# Fitting an antibody Fv to a YCII-related protein

A proline in a glycine-rich loop is the landmark of this site on the YCII-related domain-containing protein from Planomonospora. The binder is an antibody Fv, made of a VH and a VL chain.

Target sequence: MLAYPVSTPQGPPRIWAVILNELVLAGRPCADWWQLYRPRFETSGQVTVLGSGVPGDLIQLGPYDRETADFIRGHLIEHDVPQGAVKIRRWKAKP

Starting binder: VH: QVQLVQSGPEVKKPGTSMKISCKASGFTTNDVVVQWVRQARGQRLEWIGWILFNNGATNYAQKFQERVTITRDMSTSTAYMELSSLRSEDTAVYYCAAANLLDPERAYWGQGTLVTVSS VL: DIQMTQSPSSLSASVGDRVTITCRASQSNGRTANWYQQKPGRAPKLLIYADTDLASGVPSRFSGSGSGTDFTLTISSLQPEDFATYYCQQSSIYSSTFGQGTKLEIK

This is the structural model for those sequences.
Amino acid sequence: MLAYPVSTPQGPPRIWAVILNELVLAGRPCADWWQLYRPRFETSGQVTVLGSGVPGDLIQLGPYDRETADFIRGHLIEHDVPQGAVKIRRWKAKP
Amino acid sequence: QVQLVQSGPEVKKPGTSMKISCKASGFTTNDVVVQWVRQARGQRLEWIGWILFNNGATNYAQKFQERVTITRDMSTSTAYMELSSLRSEDTAVYYCAAANLLDPERAYWGQGTLVTVSS
Amino acid sequence: DIQMTQSPSSLSASVGDRVTITCRASQSNGRTANWYQQKPGRAPKLLIYADTDLASGVPSRFSGSGSGTDFTLTISSLQPEDFATYYCQQSSIYSSTFGQGTKLEIK
């Protein structure tokens, strides 16, 4: 099962992130889907835990080009992640 | 514009319960978490728990697990925190705080509710 | 449970000074820290989340850092309105712990 496309170094700039707060998954069927897929993102080095000022881990997936970010967000929504619970934003490096 | 308005101050006797409301207006989605924090006079902030507005899921600090219930009413955009078996050491200002789950840079706080527990 | 210990517990400084407040977690768990400002009689205000990120509307003179169990808040040029008590917090979906606070007084 393919989780997401991979951009090449010569492609469009990889400056985009898919942002998801894991709290929105609590008690929803999409939580099972996320548990299946999260290790794939982690293994490829694409997961950053951002934290928040309110409880809940904010997950940053990336960096991607825009087309890849759009695909990943669309894929998450297709698997019952609520549309308002996933956004595309500028990717932020963590020190 | 987001605004959190809490219910007014309460005076309670030991052994009773109290329930505070926190009306959250101005959020454009139900993808909101509300947390409750208290502060006794001269003491540190103490986290009580949170509720996820869209599905009602909660989590409580271990200290409060046996005595606290956090609920919400989506039709009035209001969260509630109920603390039972009150003791004098529960005297504190109780705050609600809320944020949209995808906008961690913006957190909103209620004005605080003083609850006094005395004989 | 993780305990958060702030240092110093109080601090006096002049307008224009650089101020650093530290917070130490009792054990490392890979989590970040948040920082709050609280003025007397007011609710806390989020300053920094995820160790380093400024909350909306927070002046750039505030900055944060974190490594392992050690977290810092820095004010690069102290202003009169920065008189307040500052709290660190480590937070997750399971638990949250605040430090005991640092009272900052302006000379």

The proline is target Pro55, next to Val54. The site also includes helical Leu23 and Val24 and the basic residues Arg28, Lys87, Arg89, Lys92 and Lys94. Binder residues are marked VH or VL, and numbering runs sequentially along each chain. Each variant is compared with the parent sequence, the best design so far. All structures and binding verdicts are computed predictions, not measurements.

## Variant 1

VH Asp31Gly + VH Pro104Gly + VL Tyr49Arg replaces a proline resting on target Ser52 and Leu58, plus two marginal contacts. The predicted verdict is an impaired binder. No reliable pose emerges; two new glycines may leave the loops too flexible.

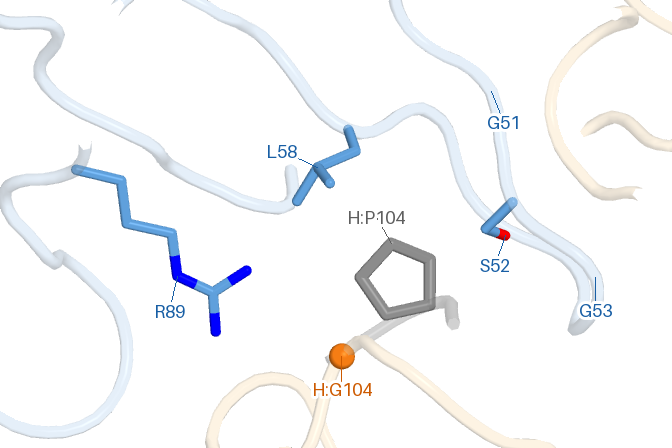
VH Pro104Gly overlaid on the parent pose near target Ser52 and Leu58, with the old side chain gray, the new residue orange and the target blue. These views use one predicted model apiece and draw its polar contacts as dashes; the text goes by what most predictions agree on, which may be fewer bonds.

## Variant 2

VH Asn54Trp + VL Ala50Gln + VL Asp53Trp alters residues that hydrogen-bond to target Arg28 and Lys94 and form a salt bridge with Lys92. In this binder, the set is predicted to reduce binding. Its placement is uncertain, but bulky groups may suit these polar contacts poorly.

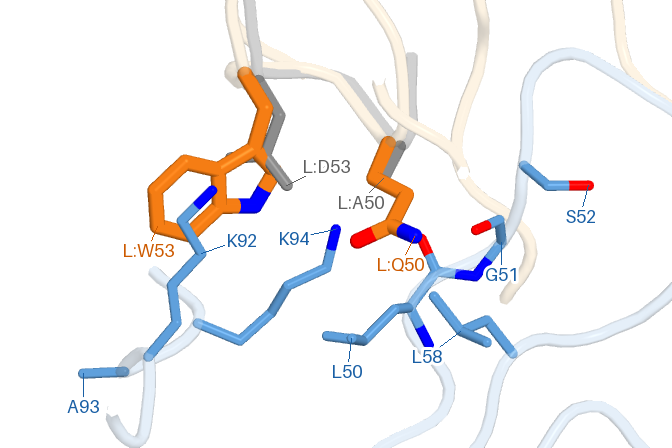
VL Ala50Gln + VL Asp53Trp overlaid on the parent pose near target Leu50, Lys92 and Lys94.

## Variant 3

VH Asp31Tyr + VL Asp53Leu removes two acids, one grazing target Gly84 and Ala85, the other paired with Lys92. The computed result is a loss. The pose is unresolved, though shedding negative charge plausibly hurts at a basic site.

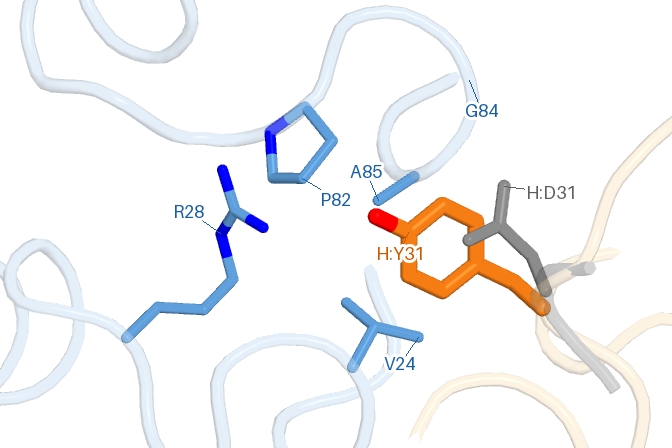
VH Asp31Tyr near target Arg28, Gly84 and Ala85.

## Variant 4

In VH Val33Arg + VL Thr32Trp + VL Ser92Leu, the original valine lies against target Leu23 and Val54, while both VL residues only skim the surface. This variant is modelled as a weaker binder. There is no dependable pose; charge on a hydrophobic patch is one possible cause.

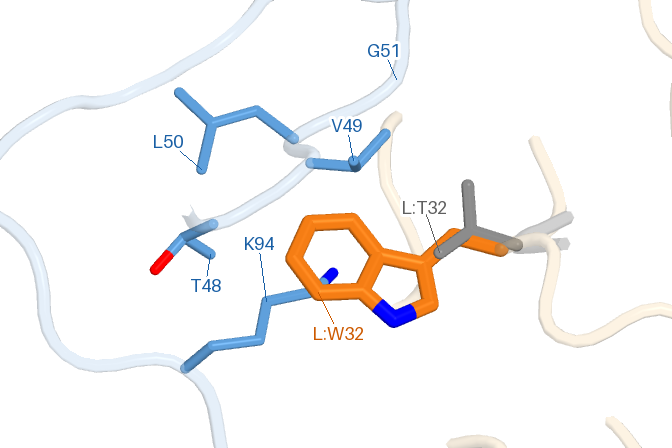
VL Thr32Trp overlaid on the parent pose near target Leu50, Gly51 and Lys94.

## Variant 5

VH Gln35Trp replaces a glutamine touching target Pro55. The mutation is predicted to boost binding and enters the parent sequence. Tryptophan covers both Val54 and Pro55, and its broad ring probably matches this nonpolar pair better than an amide does. Elsewhere, VH Asp31 gains a salt bridge with target Arg28, while VH Val33 loses contact with Val54.

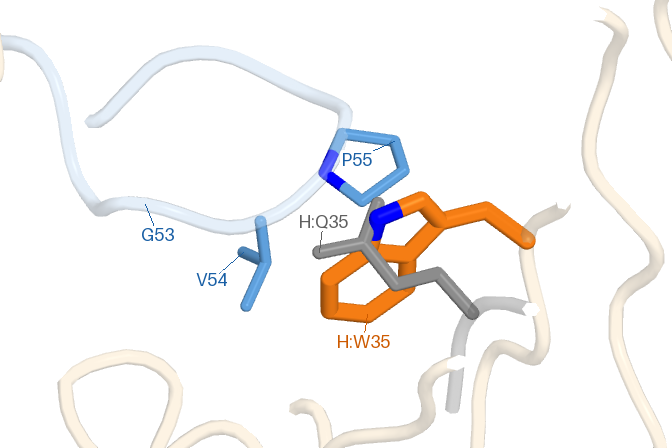
VH Gln35Trp beside target Val54 and Pro55.

## Variant 6

VH Ala107Asp + VL Asn34Leu + VL Asp53Gly changes two residues brushing the loop around target Gly53, and the acid paired with Lys92. The computed result is a large loss. No pose is trustworthy, so a buried charge and a missing salt bridge are only candidate explanations.

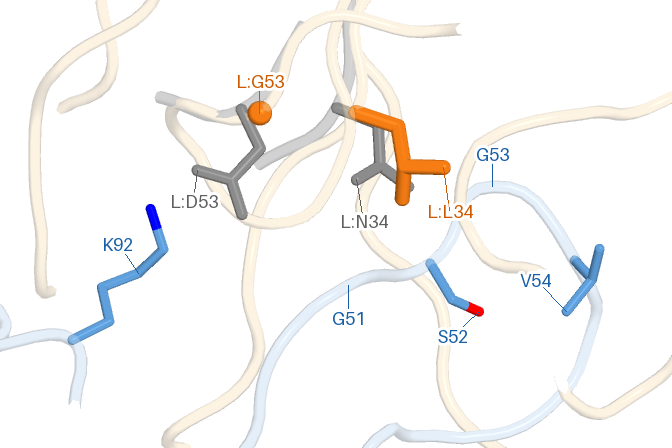
VL Asn34Leu + VL Asp53Gly overlaid on the parent pose near target Ser52, Gly53 and Lys92.

## Variant 7

VH Leu102Glu replaces a leucine that rests on target Gly84 and Ala85 and hydrogen-bonds through its backbone to Lys87. The prediction is an equivalent binder, so the parent sequence stays. Glutamate keeps the Gly84 contact and the backbone bond, which may explain the tolerance.

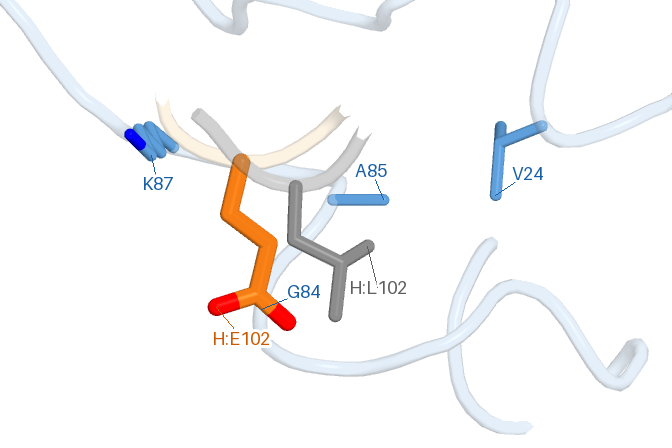
VH Leu102Glu near target Gly84, Ala85 and Lys87.

## Variant 8

VL Thr52Asp changes a threonine hydrogen-bonded to target Lys92. It leaves predicted binding about the same and is not kept. A salt bridge replaces the hydrogen bond, perhaps only repaying the cost of drawing the charges out of water.

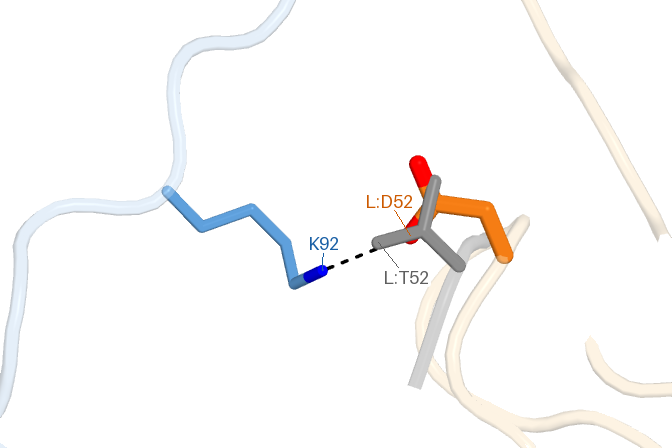
VL Thr52Asp beside target Lys92.

## Variant 9

VH Leu52Met swaps a leucine lying against target Leu23. The computed verdict is a loss. Methionine still reaches Leu23, but VL Tyr36 loses its hydrogen bond to the target Gly53 backbone. The more flexible side chain may seat the Fv differently.

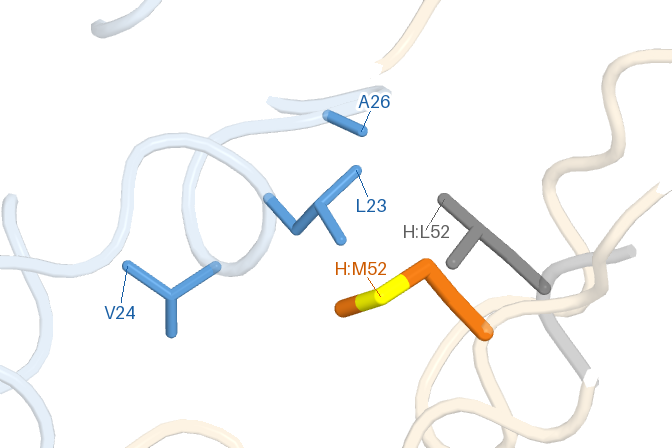
VH Leu52Met near target Leu23, Val24 and Ala26.

## Variant 10

VH Trp35Val + VH Leu52Ile + VL Ser91Phe replaces the ring on target Val54 and Pro55, the leucine on Leu23, and a serine grazing Val54. The model gives an impaired binder. The pose shifts: phenylalanine covers Val54 and Pro55, valine reaches only Pro55, and VH Leu102 loses its bond to target Lys87. A ring supplied from VL apparently fails to compensate here.

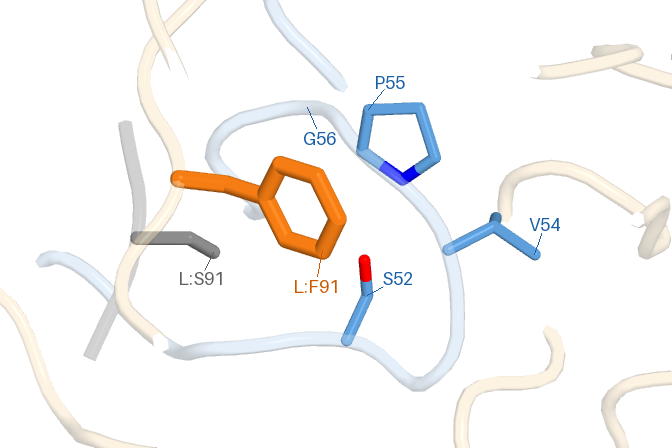
VL Ser91Phe beside target Val54 and Pro55.

## Variant 11

VH Ala99Trp enlarges an alanine in contact with target Val54. This is predicted to reduce binding sharply. No convincing pose remains, suggesting that the space fits a methyl group but not an indole ring.

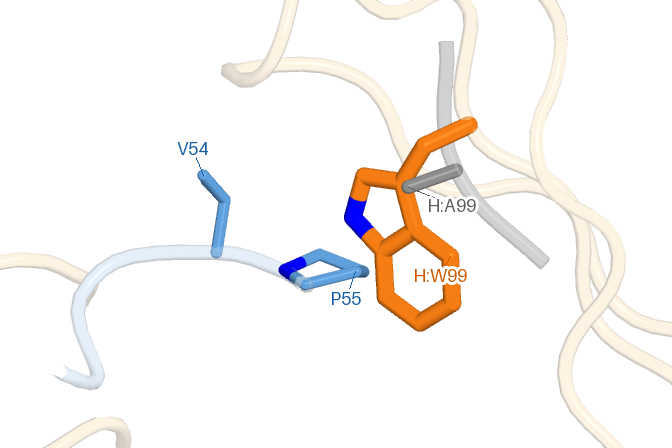
VH Ala99Trp near target Val54 and Pro55.

## Variant 12

VH Asn55Ile + VH Leu102Glu + VH Pro104Ile changes an asparagine skimming target Ala26 and Gly27, the leucine on Gly84 and Ala85, and a proline now touching Asn21. The computed result is a gain, and all three mutations carry forward.

VH Ile55 settles on target Ala26 and Gly27, VH Ile104 meets Leu58, and VH Glu105 gains a salt bridge with Arg89. Since VH Leu102Glu was neutral alone, the added nonpolar packing is the likelier cause, though neither isoleucine is tested separately.

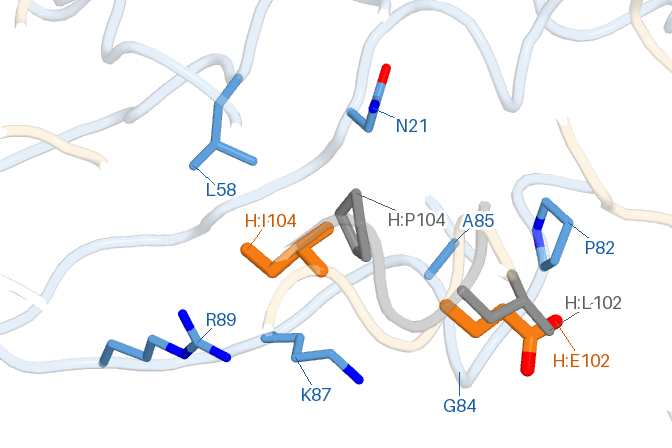
VH Leu102Glu + VH Pro104Ile near target Leu58, Lys87 and Arg89.

## Variant 13

VH Ala57Lys + VH Glu105Asp + VL Gly30Pro alters an alanine without stable contact, the acid paired with target Arg89, and a glycine grazing Val49 and Lys94. The prediction is an improved binder, which becomes the parent sequence. VL Tyr49 gains a hydrogen bond to target Arg89, but the salt bridge disappears and none of the new residues makes firm contact. The contacts do not clearly explain the gain.

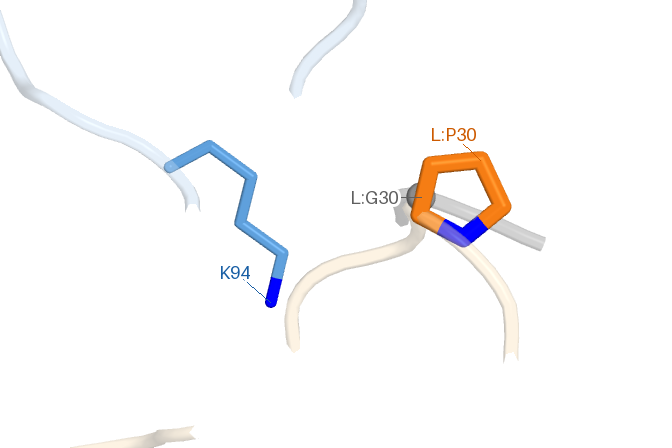
VL Gly30Pro near target Lys94.

## Variant 14

VH Glu102Leu + VH Ile104Phe restores leucine beside target Gly84 and Ala85 and replaces the isoleucine on Leu58 and Arg89. Together they reduce modelled binding. Leucine keeps glutamate's contacts, while phenylalanine touches target Ile19, Leu58 and Lys87 but leaves Arg89. Either the ring's shape or the lost charge could be responsible.

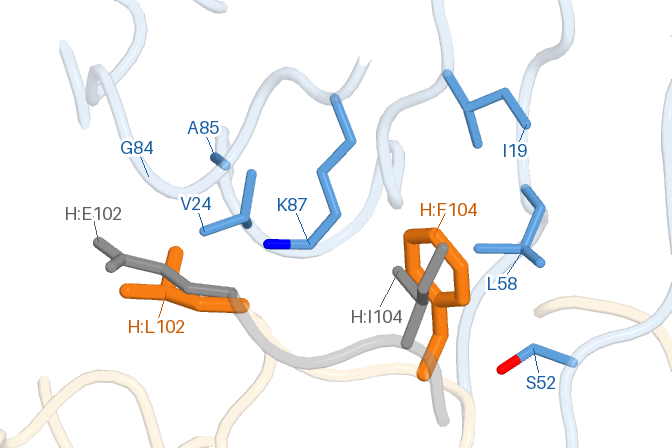
VH Glu102Leu + VH Ile104Phe near target Ile19, Leu58 and Lys87.

## Variant 15

VH Leu52Phe + VH Ala99Leu + VH Ile104Asp changes the residues resting on target Leu23, on Val54, and on Leu58 and Arg89. The computed loss is large. The first two keep their partners, but aspartate merely brushes Lys87, and VL Tyr49 loses target Leu58 and Arg89. Uncovering Leu58 probably contributes, as may crowding at Val54.

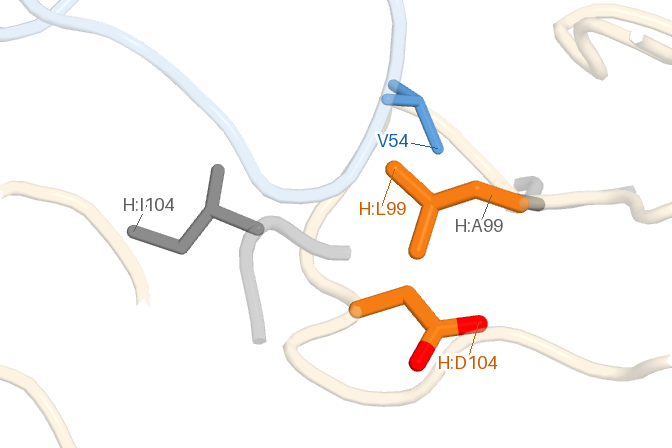
VH Ala99Leu + VH Ile104Asp with target Val54, the parent overlaid on the variant's pose.

## Variant 16

VH Trp50Phe + VH Leu52Gly + VH Glu102Gly shrinks two residues on target Leu23 and one on Gly84 and Ala85. The predicted verdict is a weaker binder. Phenylalanine retains Leu23 and Pro55, but the glycines make little or no contact and the backbone bond to Lys87 is gone. Lost packing and looser loops are plausible causes.

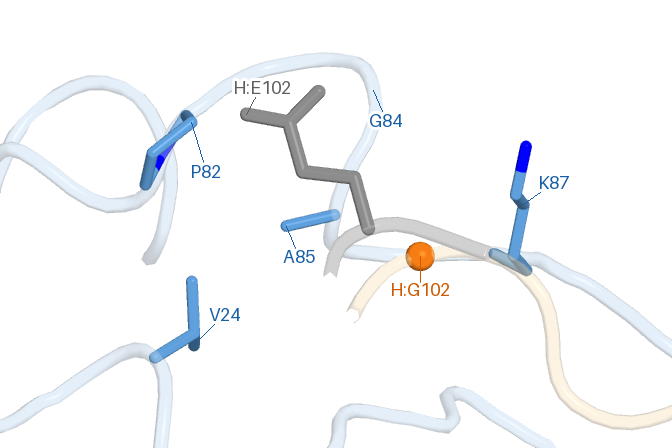
VH Glu102Gly near target Gly84, Ala85 and Lys87.

## Variant 17

VH Asn100Asp + VL Thr52Asp changes an asparagine with no lasting contact and the threonine hydrogen-bonded to target Lys92. The pair is predicted to boost binding and is kept. VL Asp52 forms a salt bridge with Lys92, while VH Asp100 finds no steady partner. That bridge appeared in variant 8 without benefit, so direct contacts leave the gain unexplained; longer-range attraction to the basic site may help.

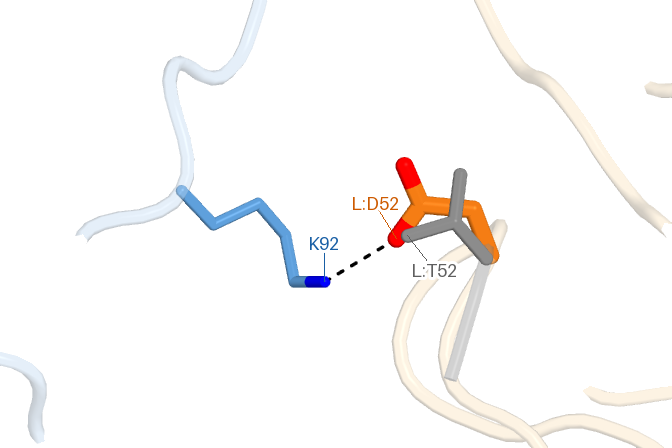
VL Thr52Asp beside target Lys92.

## What the target wants

Variant 17 is the best design overall, predicted to bind far better than the start. It carries VH Gln35Trp + Asn55Ile + Ala57Lys + Asn100Asp + Leu102Glu + Pro104Ile + Glu105Asp, and VL Gly30Pro + Thr52Asp.

Final binder: VH: QVQLVQSGPEVKKPGTSMKISCKASGFTTNDVVVWWVRQARGQRLEWIGWILFNIGKTNYAQKFQERVTITRDMSTSTAYMELSSLRSEDTAVYYCAAADLEDIDRAYWGQGTLVTVSS VL: DIQMTQSPSSLSASVGDRVTITCRASQSNPRTANWYQQKPGRAPKLLIYADDDLASGVPSRFSGSGSGTDFTLTISSLQPEDFATYYCQQSSIYSSTFGQGTKLEIK

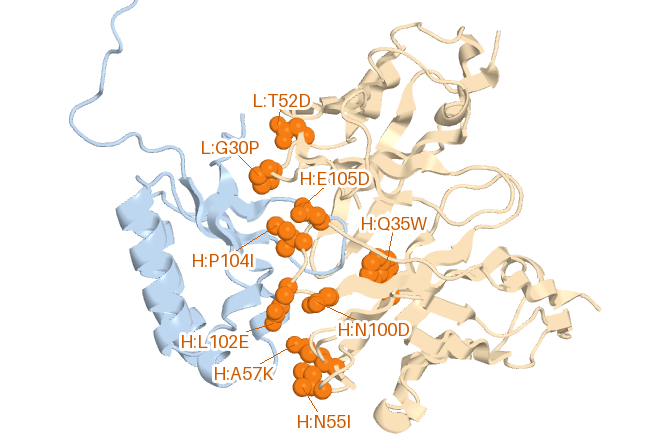
The final complex, with the target pale blue, the binder pale orange and side chains that differ from the start as orange spheres.

The predictions favor closely fitted nonpolar cover for target Val54 and Pro55: tryptophan at VH 35, the only mutation shown to help on its own, and a small alanine at VH 99. They favor keeping VH Trp50 and VH Leu52 on target Leu23. Isoleucines at VH 55 and VH 104 extend the packing to target Ala26 and Leu58, though their support comes from combined mutations.

Around this core, the models favor acids facing basic residues. In the final complex, VH Asp31 pairs with target Arg28, VL Asp51 with Lys94, and VL Asp52 and VL Asp53 with Lys92. VH Asp105, unpaired when introduced, now reaches target Arg89. VL Thr32, VL Asn34 and VL Tyr36 hydrogen-bond to the target backbone from Gly51 to Gly53, and the VH Glu102 backbone holds target Lys87.

The predictions disfavor bulk at VH 99 and even a conservative methionine at VH 52. Less certainly, because the mutations came in groups, they disfavor removing VL Asp53, placing charges on hydrophobic contacts, and putting glycine at VH 102 or VH 104.